Q: The surface this binder covers is a largely hydrophobic patch of helix, strand and loop on a dimethyladenosine transferase from Actinomycetes.

The target sequence is: MATVQKVDRGARTVARKVTVDAPVDELFVQVADPHRHGELDGSGTVQDKVSGPTAVSTGDRFSVAMKQYGVPYKITSRVTEVVATGDHRVVEWQHPMGHRWRWELASTGPETTEVTESFRYDTAKAPKVLELLKMPAQNAKGIERTLSKLAARYRR

The starting minibinder, 79 residues long, is: QVDLKDFLSKDFLEFLKTVIKIDFDPPVAIQMLFARVGITDDDVDELLEIAKKELEKDPDNKAAKAIFSYLKKRKKRNQ

Structure prediction before any mutation:
């Protein structure tokens, strides 16, 4: 069973990695398509509708309709980085509160990829408030569940 | 351990204003944030007193007004 590991990505960044038994571009297509984020995300948030490109580029925006505590709301995110060079893929987007979600995919073979998911909040409008709300610690748990689910989905 | 005064701090009130701009109804935004950190009905009376003091300092603070109104309604609902 693949083990989710802590990764150091600097101050006010929570990052975890796992090896997934899938080609890098199979995973990249999922991460770069906001319509598929509900399949990846372990948060338990109900997603209703997603609008935006099916393969994002830097500068694109996408919106996710969500429901929490019985109330619908919409989050519009801005894609801050997309990289597809050599064995590396990156997709990063910024939430309206200023924190970022970052996926790094590194091919380690034709059927294996090292996947890193990061919650970056050094960029947030109020990083100390996010710490007060225990978002980094709770998001660490969410990232671990997301990466464990992804690895299990492709386990041979 | 949370310090309840932090939920009426300048930084938290500015954060709440930003959350509301995302198209959240103010009571929903407050409920969501308080649930995240485990604020319970036992905390309501202390939070109300803190919110009242903050509104004495800054009566026009929309976020503090929203928190105060939310807490008053929550207290009434629990009676």
């Amino acid at each position: 069973m693949a083990t989710v590991q802590k990764v150091d990505r600097g101050a006010r960044t929570v990052a975890r990695k796992v090896t997934v038994d899938a080609p890098v571009d199979e995973l990249f297509v999922q991460v770069a398509d906001p319509h598929r984020h509900g399949e990846l995300d372990g948060s338990g948030t109900v997603q209703d509708k997603v609008s935006g490109p099916t393969a994002v580029s830097t500068g694109d925006r996408f919106s996710v309709a969500m429901k929490q505590y019985g109330v619908p709301y919409k989050i519009t995110s801005r894609v801050t980085e997309v990289v597809a060079t050599g064995d590396h893929r990156v997709v990063e987007w910024q939430h309206p509160m200023g924190h970022r979600w970052r996926w790094e995919l590194a091919s380690t073979g034709p059927e294996t990829t090292e996947v890193t998911e990061s919650f970056r909040y050094d960029t947030a409008k109020a990083p100390k408030v996010l710490e007060l709300l225990k978002m980094p610690a709770q998001n660490a748990k969410g990232i671990e569940r997301t990466l464990s689910k992804l690895a299990a989905r492709y386990r041979r | 351990q949370v310090d309840l005064k932090d939920f009426l701090s300048k930084d938290f009130l500015e954060f709440l204003k930003t959350v509301i701009k995302i198209d959240f109804d103010p009571p929903v935004a407050i409920q969501m944030l308080f649930a995240r950190v485990g604020i319970t009905d036992d905390d309501v009376d202390e939070l109300l007193e803190i919110a009242k003091k903050e509104l004495e300092k800054d009566p026009d603070n929309k976020a503090a007004k929203a928190i105060f109104s939310y807490l008053k309604k929550r207290k009434k609902r629990n009676q």

How do they meet?

A: Binder helices 1 and 2 lie against the target's helical V129, L130, L132 and L133, with helix 2 also reaching target loop residues P96, M97, K125 and A126. The binder's next loop and helix 3 cover target Y69, V71 and Y73 and extend to L133, M135 and Q138. Every structure and binding outcome here is computed rather than measured.

Q: Can changing the binder's F to Y at position 7 and F to D at position 15 be regarded as beneficial?

A: No, the pair is predicted to be highly detrimental. Binder F7 in helix 1 rests on target L132, while F15 in helix 2 nestles among target M97, A126, V129, L130 and L133. The variant cannot be placed reliably. Burying a charge at position 15 is the likely problem, though neither change is isolated. The start remains the running best.

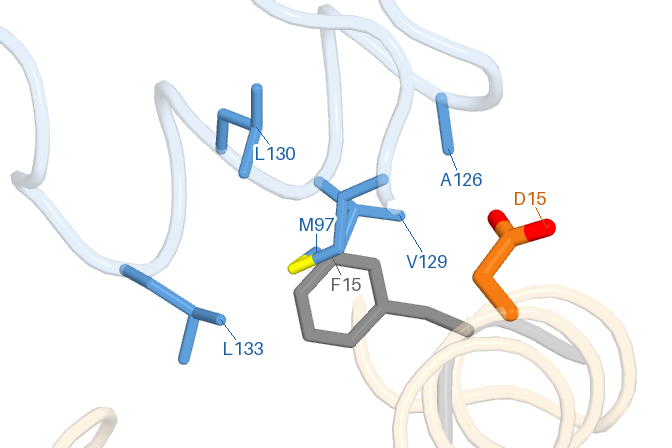
F to D at position 15, with the old side chain gray, the new one orange, and target M97, A126, V129, L130 and L133 blue. In every panel, a dashed line is a polar contact in that particular model; a bond that most other predictions lack is treated as absent in the text.

Q: Is predicted binding lost with F to L at position 7 and A to E at position 35?

A: No, the prediction is a gain, and this becomes the running best. Binder F7 sits against target L132, and A35 in helix 3 against target Y69, whereas their replacements only graze the same partners. These lighter contacts do not explain the gain, and neither change can take sole credit.

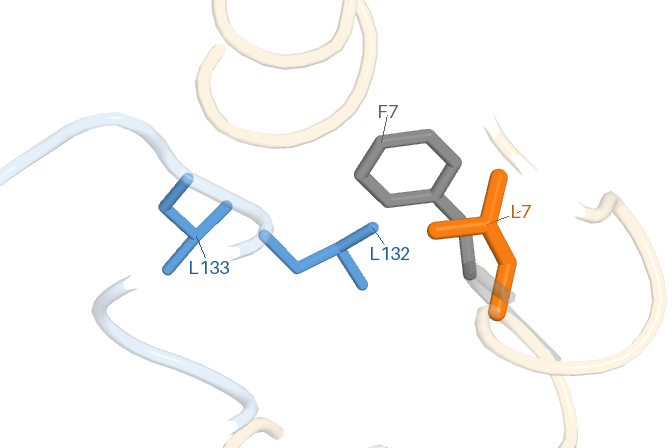
F to L at position 7, beside target L132 and L133.

Q: What is your verdict on L to D at position 33 with R to L at position 36: a help, a hindrance, or neither?

A: A large predicted hindrance, so neither is kept. In binder helix 3, L33 and R36 both lean on target L133, and R36 also meets target M135 and hydrogen bonds to Q138. The variant has no dependable placement. Aspartate would suit this oily spot poorly, but either change could be responsible.

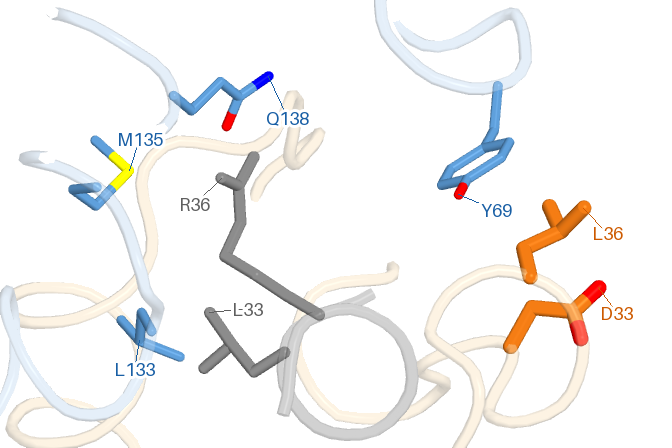
L to D at position 33 and R to L at position 36, laid onto the earlier pose, with target Y69, L133, M135 and Q138.

Q: Does predicted binding rise after R to N at position 36?

A: No, it is predicted to fall sharply, and R36 stays. No trustworthy arrangement replaces the one in which arginine reaches target L133, M135 and Q138. Asparagine can hydrogen bond, but it may be too short and polar to lie along the target's hydrophobic side chains.

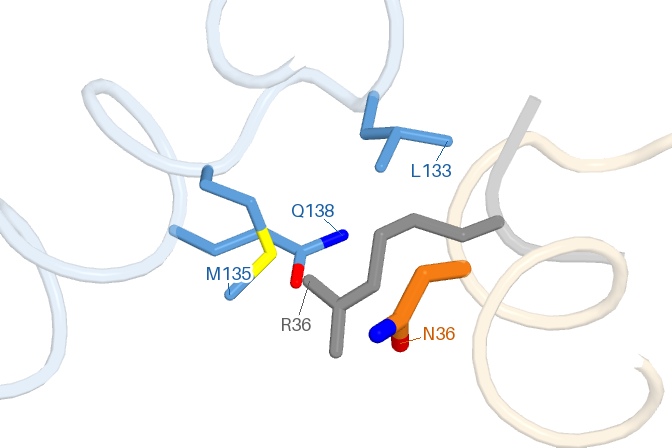
R to N at position 36, near target L133, M135 and Q138.

Q: Is this binder improved by L to Q at position 7 and F to Y at position 12?

A: It appears not; modelled binding worsens greatly, and both are dropped. Binder L7 grazes target L132, and F12 in helix 2 covers target V129 and L132. Where the variant sits is uncertain. Both changes bring polar groups toward a hydrophobic surface, which may make shedding water more costly.

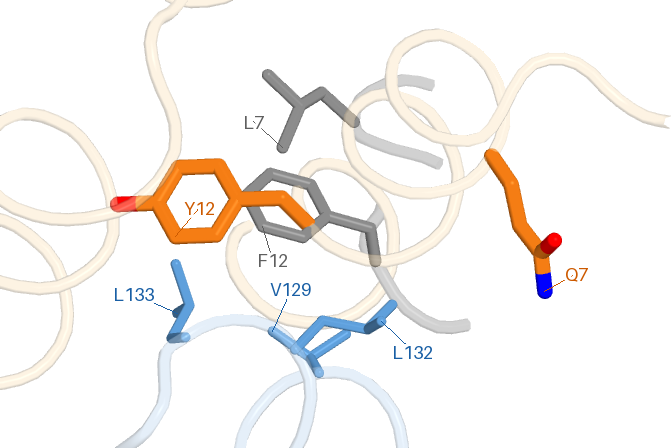
L to Q at position 7 and F to Y at position 12, with target V129, L132 and L133.

Q: Can R to L at position 36, on its own, be regarded as beneficial?

A: No, it is strongly detrimental in the prediction and is set aside. Arginine's contacts with target L133, M135 and Q138 give way to an unresolved complex. Leucine is hydrophobic, but perhaps too short or branched here. Since it does such harm alone, the earlier pairing says little about aspartate at binder position 33.

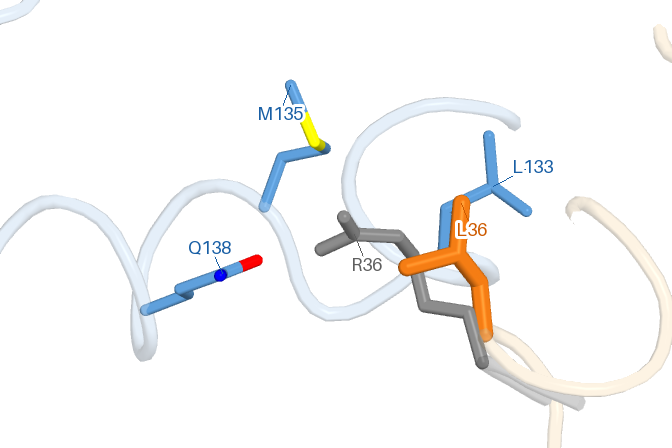
R to L at position 36, laid onto the earlier pose, with target L133, M135 and Q138.

Q: Is predicted binding lost with T to D at position 18?

A: No, computed binding improves, and D18 joins the running best. In binder helix 2, threonine touches target M97. Aspartate keeps that contact and adds a salt bridge to target K125, while binder V28 picks up target Q68. Pairing opposite charges beside the hydrophobic patch plausibly explains the gain.

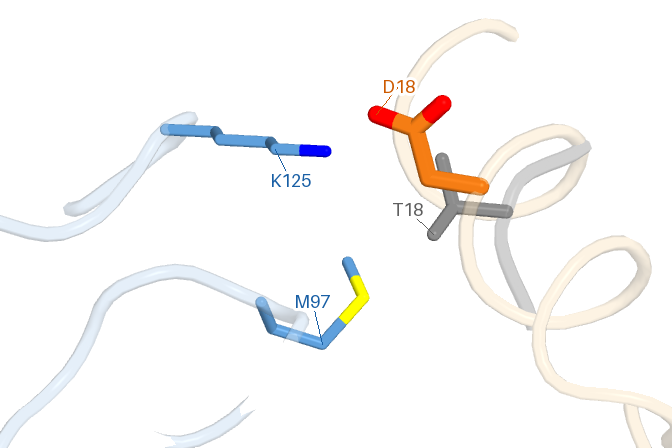
T to D at position 18, with target M97 and K125.

Q: Is Q to L at position 31 a help, a hindrance, or neither?

A: A major hindrance, by the prediction, so Q31 stays. This glutamine in binder helix 3 lies against target Y69, and with leucine the binder has no clear seat. Its amide may suit a partly exposed site better, but the contacts do not explain so large a loss.

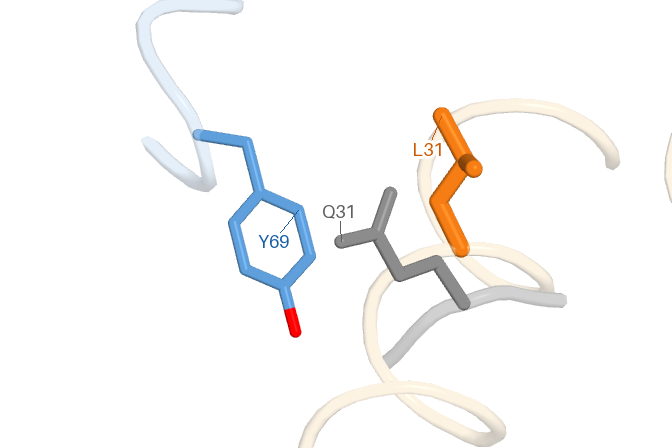
Q to L at position 31, laid onto the earlier pose, beside target Y69.

Q: Does predicted binding rise after I to Y at position 22 and M to R at position 32?

A: No, it is expected to fall steeply, and neither carries forward. Binder I22 in helix 2 fits against target P96 and M97, and M32 in helix 3 meets target Q68. The variant's contacts cannot be trusted. A bulky ring might crowd the target loop, or the new charge might be poorly accommodated.

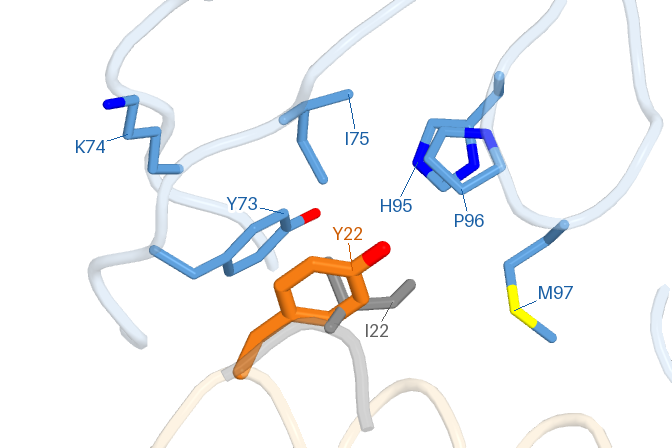
I to Y at position 22, among target Y73, K74, I75, H95, P96 and M97.

Q: Is the binder improved by I to W at position 22?

A: It appears not; predicted binding worsens, and I22 stays. Tryptophan keeps target P96 but trades M97 for I75. Binder L7 gains contact with target L132 and binder M32 with target Y69, yet binder V28 loses target Q68, and binder Q31 and E35 lose Y69. The larger ring seems to disturb how helix 3 sits.

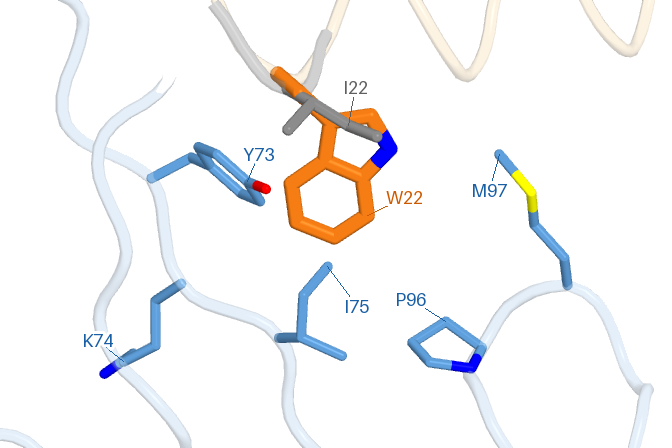
I to W at position 22, with the old binder laid onto the new pose, near target Y73, K74, I75, P96 and M97.

Q: Can L to F at position 7 with D to A at position 23 be regarded as beneficial?

A: No, the computed effect is severely detrimental, and both are discarded. Binder L7 only brushes target L132, as binder loop residue D23 does target P72 and Y73. Such faint contacts do not explain why the variant lacks a reliable placement, and the blame cannot be divided.

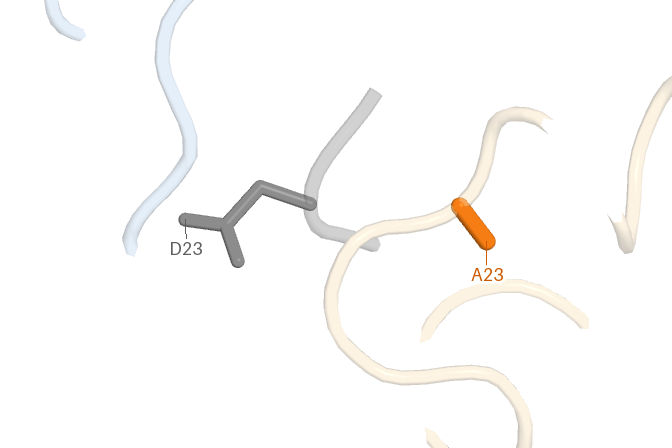
D to A at position 23, laid onto the earlier pose, with no target residue close enough to draw.

Q: Is predicted binding lost with L to Y at position 33?

A: Yes, modelled binding declines drastically, so L33 remains. Leucine sits against target L133, while the tyrosine variant yields no convincing complex. This spot probably needs a compact hydrophobic side chain, with little room for a ring and its hydroxyl.

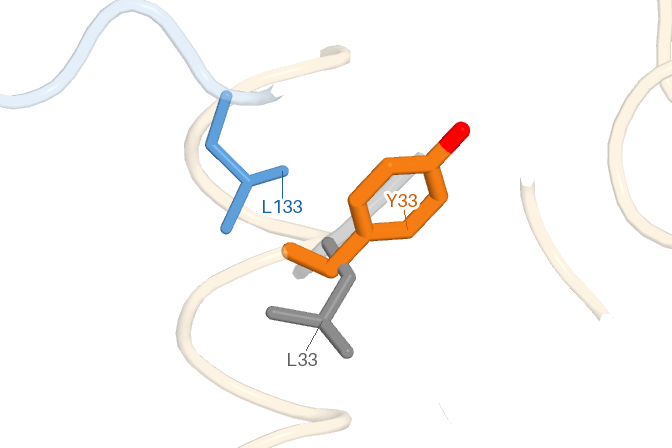
L to Y at position 33, beside target L133.

Q: What is your verdict on D to E at position 6 with V to F at position 19?

A: A predicted help, and both enter the running best. Binder position 6 in helix 1 still meets target L132, and position 19 in helix 2 still meets target M97. Binder D23 gains a hydrogen bond to the backbone of target K74, and binder M32 gains target Y69, while binder V28 loses target Q68. Aromatic rings pair well with methionine, so F19 may contribute, but its effect is not isolated.

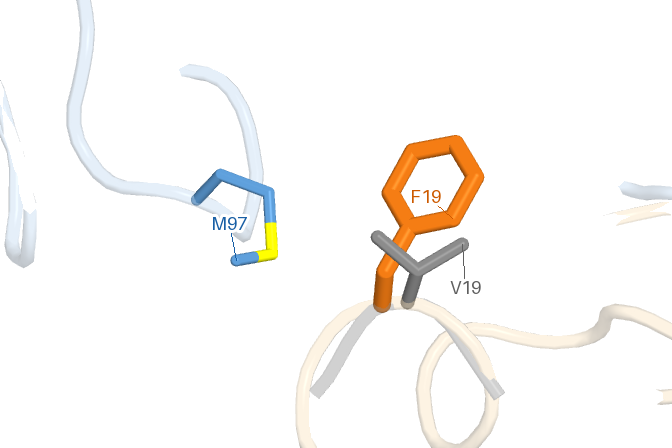
V to F at position 19, beside target M97.

Q: Does predicted binding rise after D to V at position 23?

A: Yes, it rises in the model, making this the running best. The binder loop gives up its contact and backbone hydrogen bond with target K74, and valine settles against target Y73. Binder L7, D25 and M32 gain target L132, V71 and Y73 respectively, while binder F24 leaves target Y73 and I75. Nonpolar contact along this strand apparently outweighs the losses.

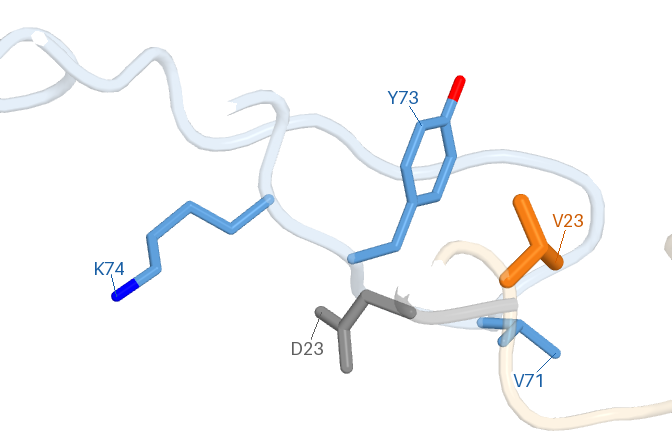
D to V at position 23, with target V71, Y73 and K74.

Q: Is the binder improved by D to T at position 11 and L to F at position 33?

A: It appears not; computed binding is far worse, and neither is kept. Binder D11 in helix 2 touches target A126, but threonine finds no lasting partner. Phenylalanine still meets target L133, yet the binder shifts, parting its M32 from target Y73 and its E35 from target Y69. Crowding at position 33 would fit the tyrosine result, although position 11 may share the blame.

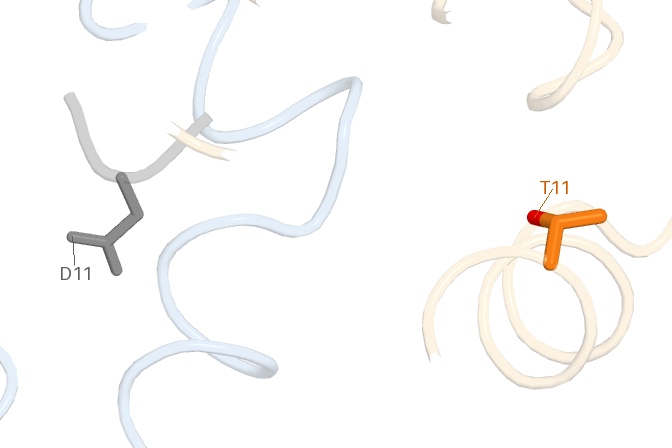
D to T at position 11, with the old binder laid onto the new pose and no target residue close enough to draw.

Q: Can D to E at position 11 with V to T at position 28 be regarded as beneficial?

A: No, the pair is predicted to be inconsequential, and the running best stands. Binder position 11 exchanges target A126 for a glancing touch on V129. In binder helix 3, position 28 keeps target V71 but loses Y69, and E35 also stops resting against that tyrosine. Preserving the charge at one site and the branched shape at the other may explain the tolerance.

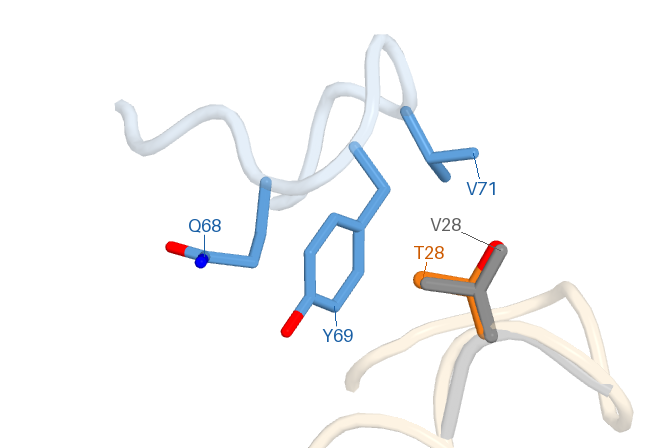
V to T at position 28, with target Q68, Y69 and V71.

Q: Is predicted binding lost with D to W at position 11 and Q to E at position 31?

A: Yes, it is expected to decline heavily, so both are left out. Binder D11 meets target A126 and binder Q31 meets target Y69, but the variant's placement is unsettled. Added bulk at the first site or added charge at the second could be the cause.

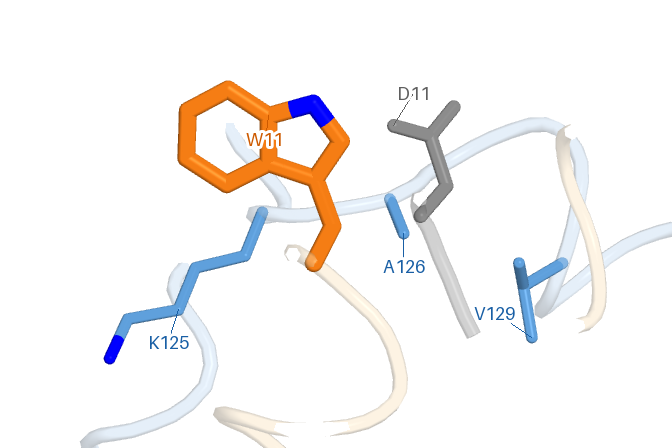
D to W at position 11, near target K125, A126 and V129.

Q: Is R to M at position 36 a help, a hindrance, or neither?

A: Neither, really, in the prediction, so the running best keeps R36. Methionine retains target L133 and adds M135, while giving up the hydrogen bond to target Q138. Set beside asparagine and leucine, this suggests that a long, unbranched chain matters more than charge, although those changes sit on an earlier running best.

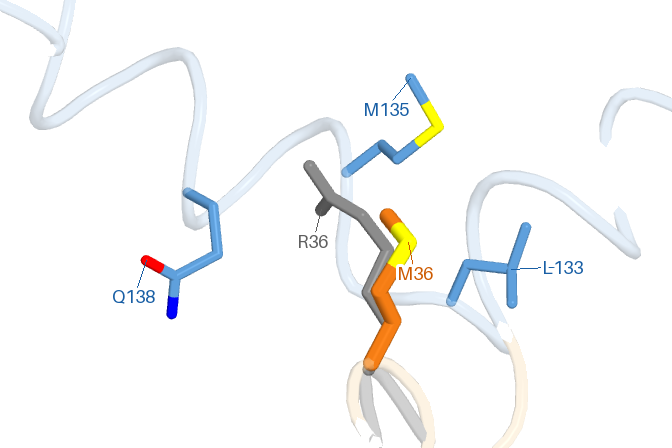
R to M at position 36, with target L133, M135 and Q138.

Q: Does predicted binding rise after V to L at position 2?

A: No, it stays about flat in the model, and V2 is retained. Either side chain in this loop near the binder's N terminus only skims target L132, so the extra carbon probably has little to cover.

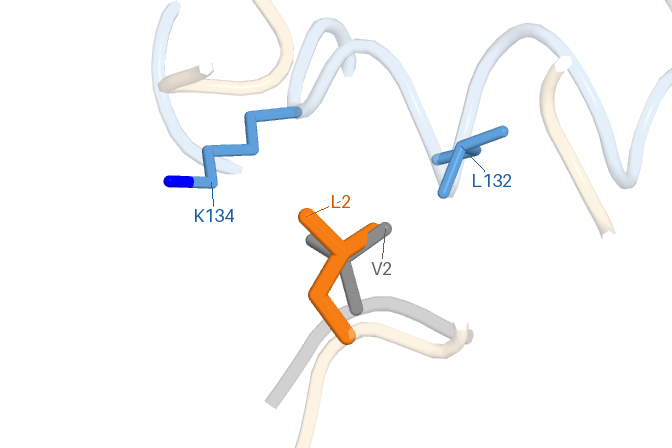
V to L at position 2, near target L132 and K134.

Q: Which design comes out best overall?

A: The best sequence is: QVDLKELLSKDFLEFLKDFIKIVFDPPVAIQMLFERVGITDDDVDELLEIAKKELEKDPDNKAAKAIFSYLKKRKKRNQ

It carries D to E at position 6, F to L at position 7, T to D at position 18, V to F at position 19, D to V at position 23 and A to E at position 35. Its predicted binding is far better than the start's, and its interface is modelled with confidence.

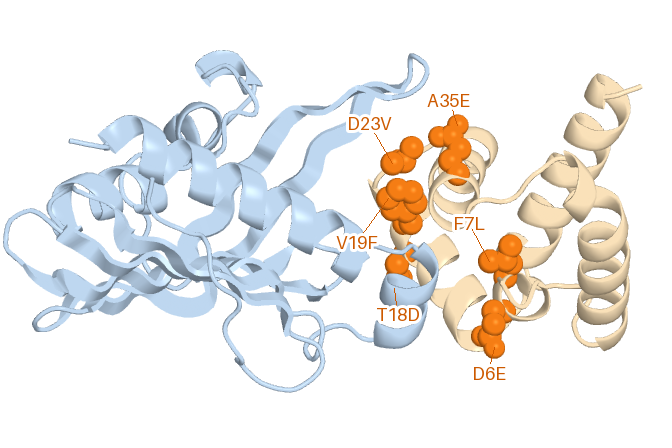
The whole final complex, with the target pale blue, the binder pale orange, and side chains that differ from the start as orange spheres.

Q: What does this target want from a binder?

A: The predictions favor closely fitted hydrophobic coverage. Binder L7, F12, F15, L33 and V37 cover the target helix around V129, L132 and L133. Binder F15, F19 and I22 gather around target M97, with an acidic residue at position 18 pairing with target K125. Along target Y69, V71 and Y73, the favored design offers nonpolar V23, V28 and M32 alongside polar Q31 and E35. Binder position 36 appears to need a long, flexible side chain, either arginine or methionine.

The predictions disfavor aromatic bulk at binder positions 22 and 33, shorter side chains at 36, and leucine at 31. They also suggest keeping polar groups away from positions 7, 12 and 15, though that evidence comes only from paired changes.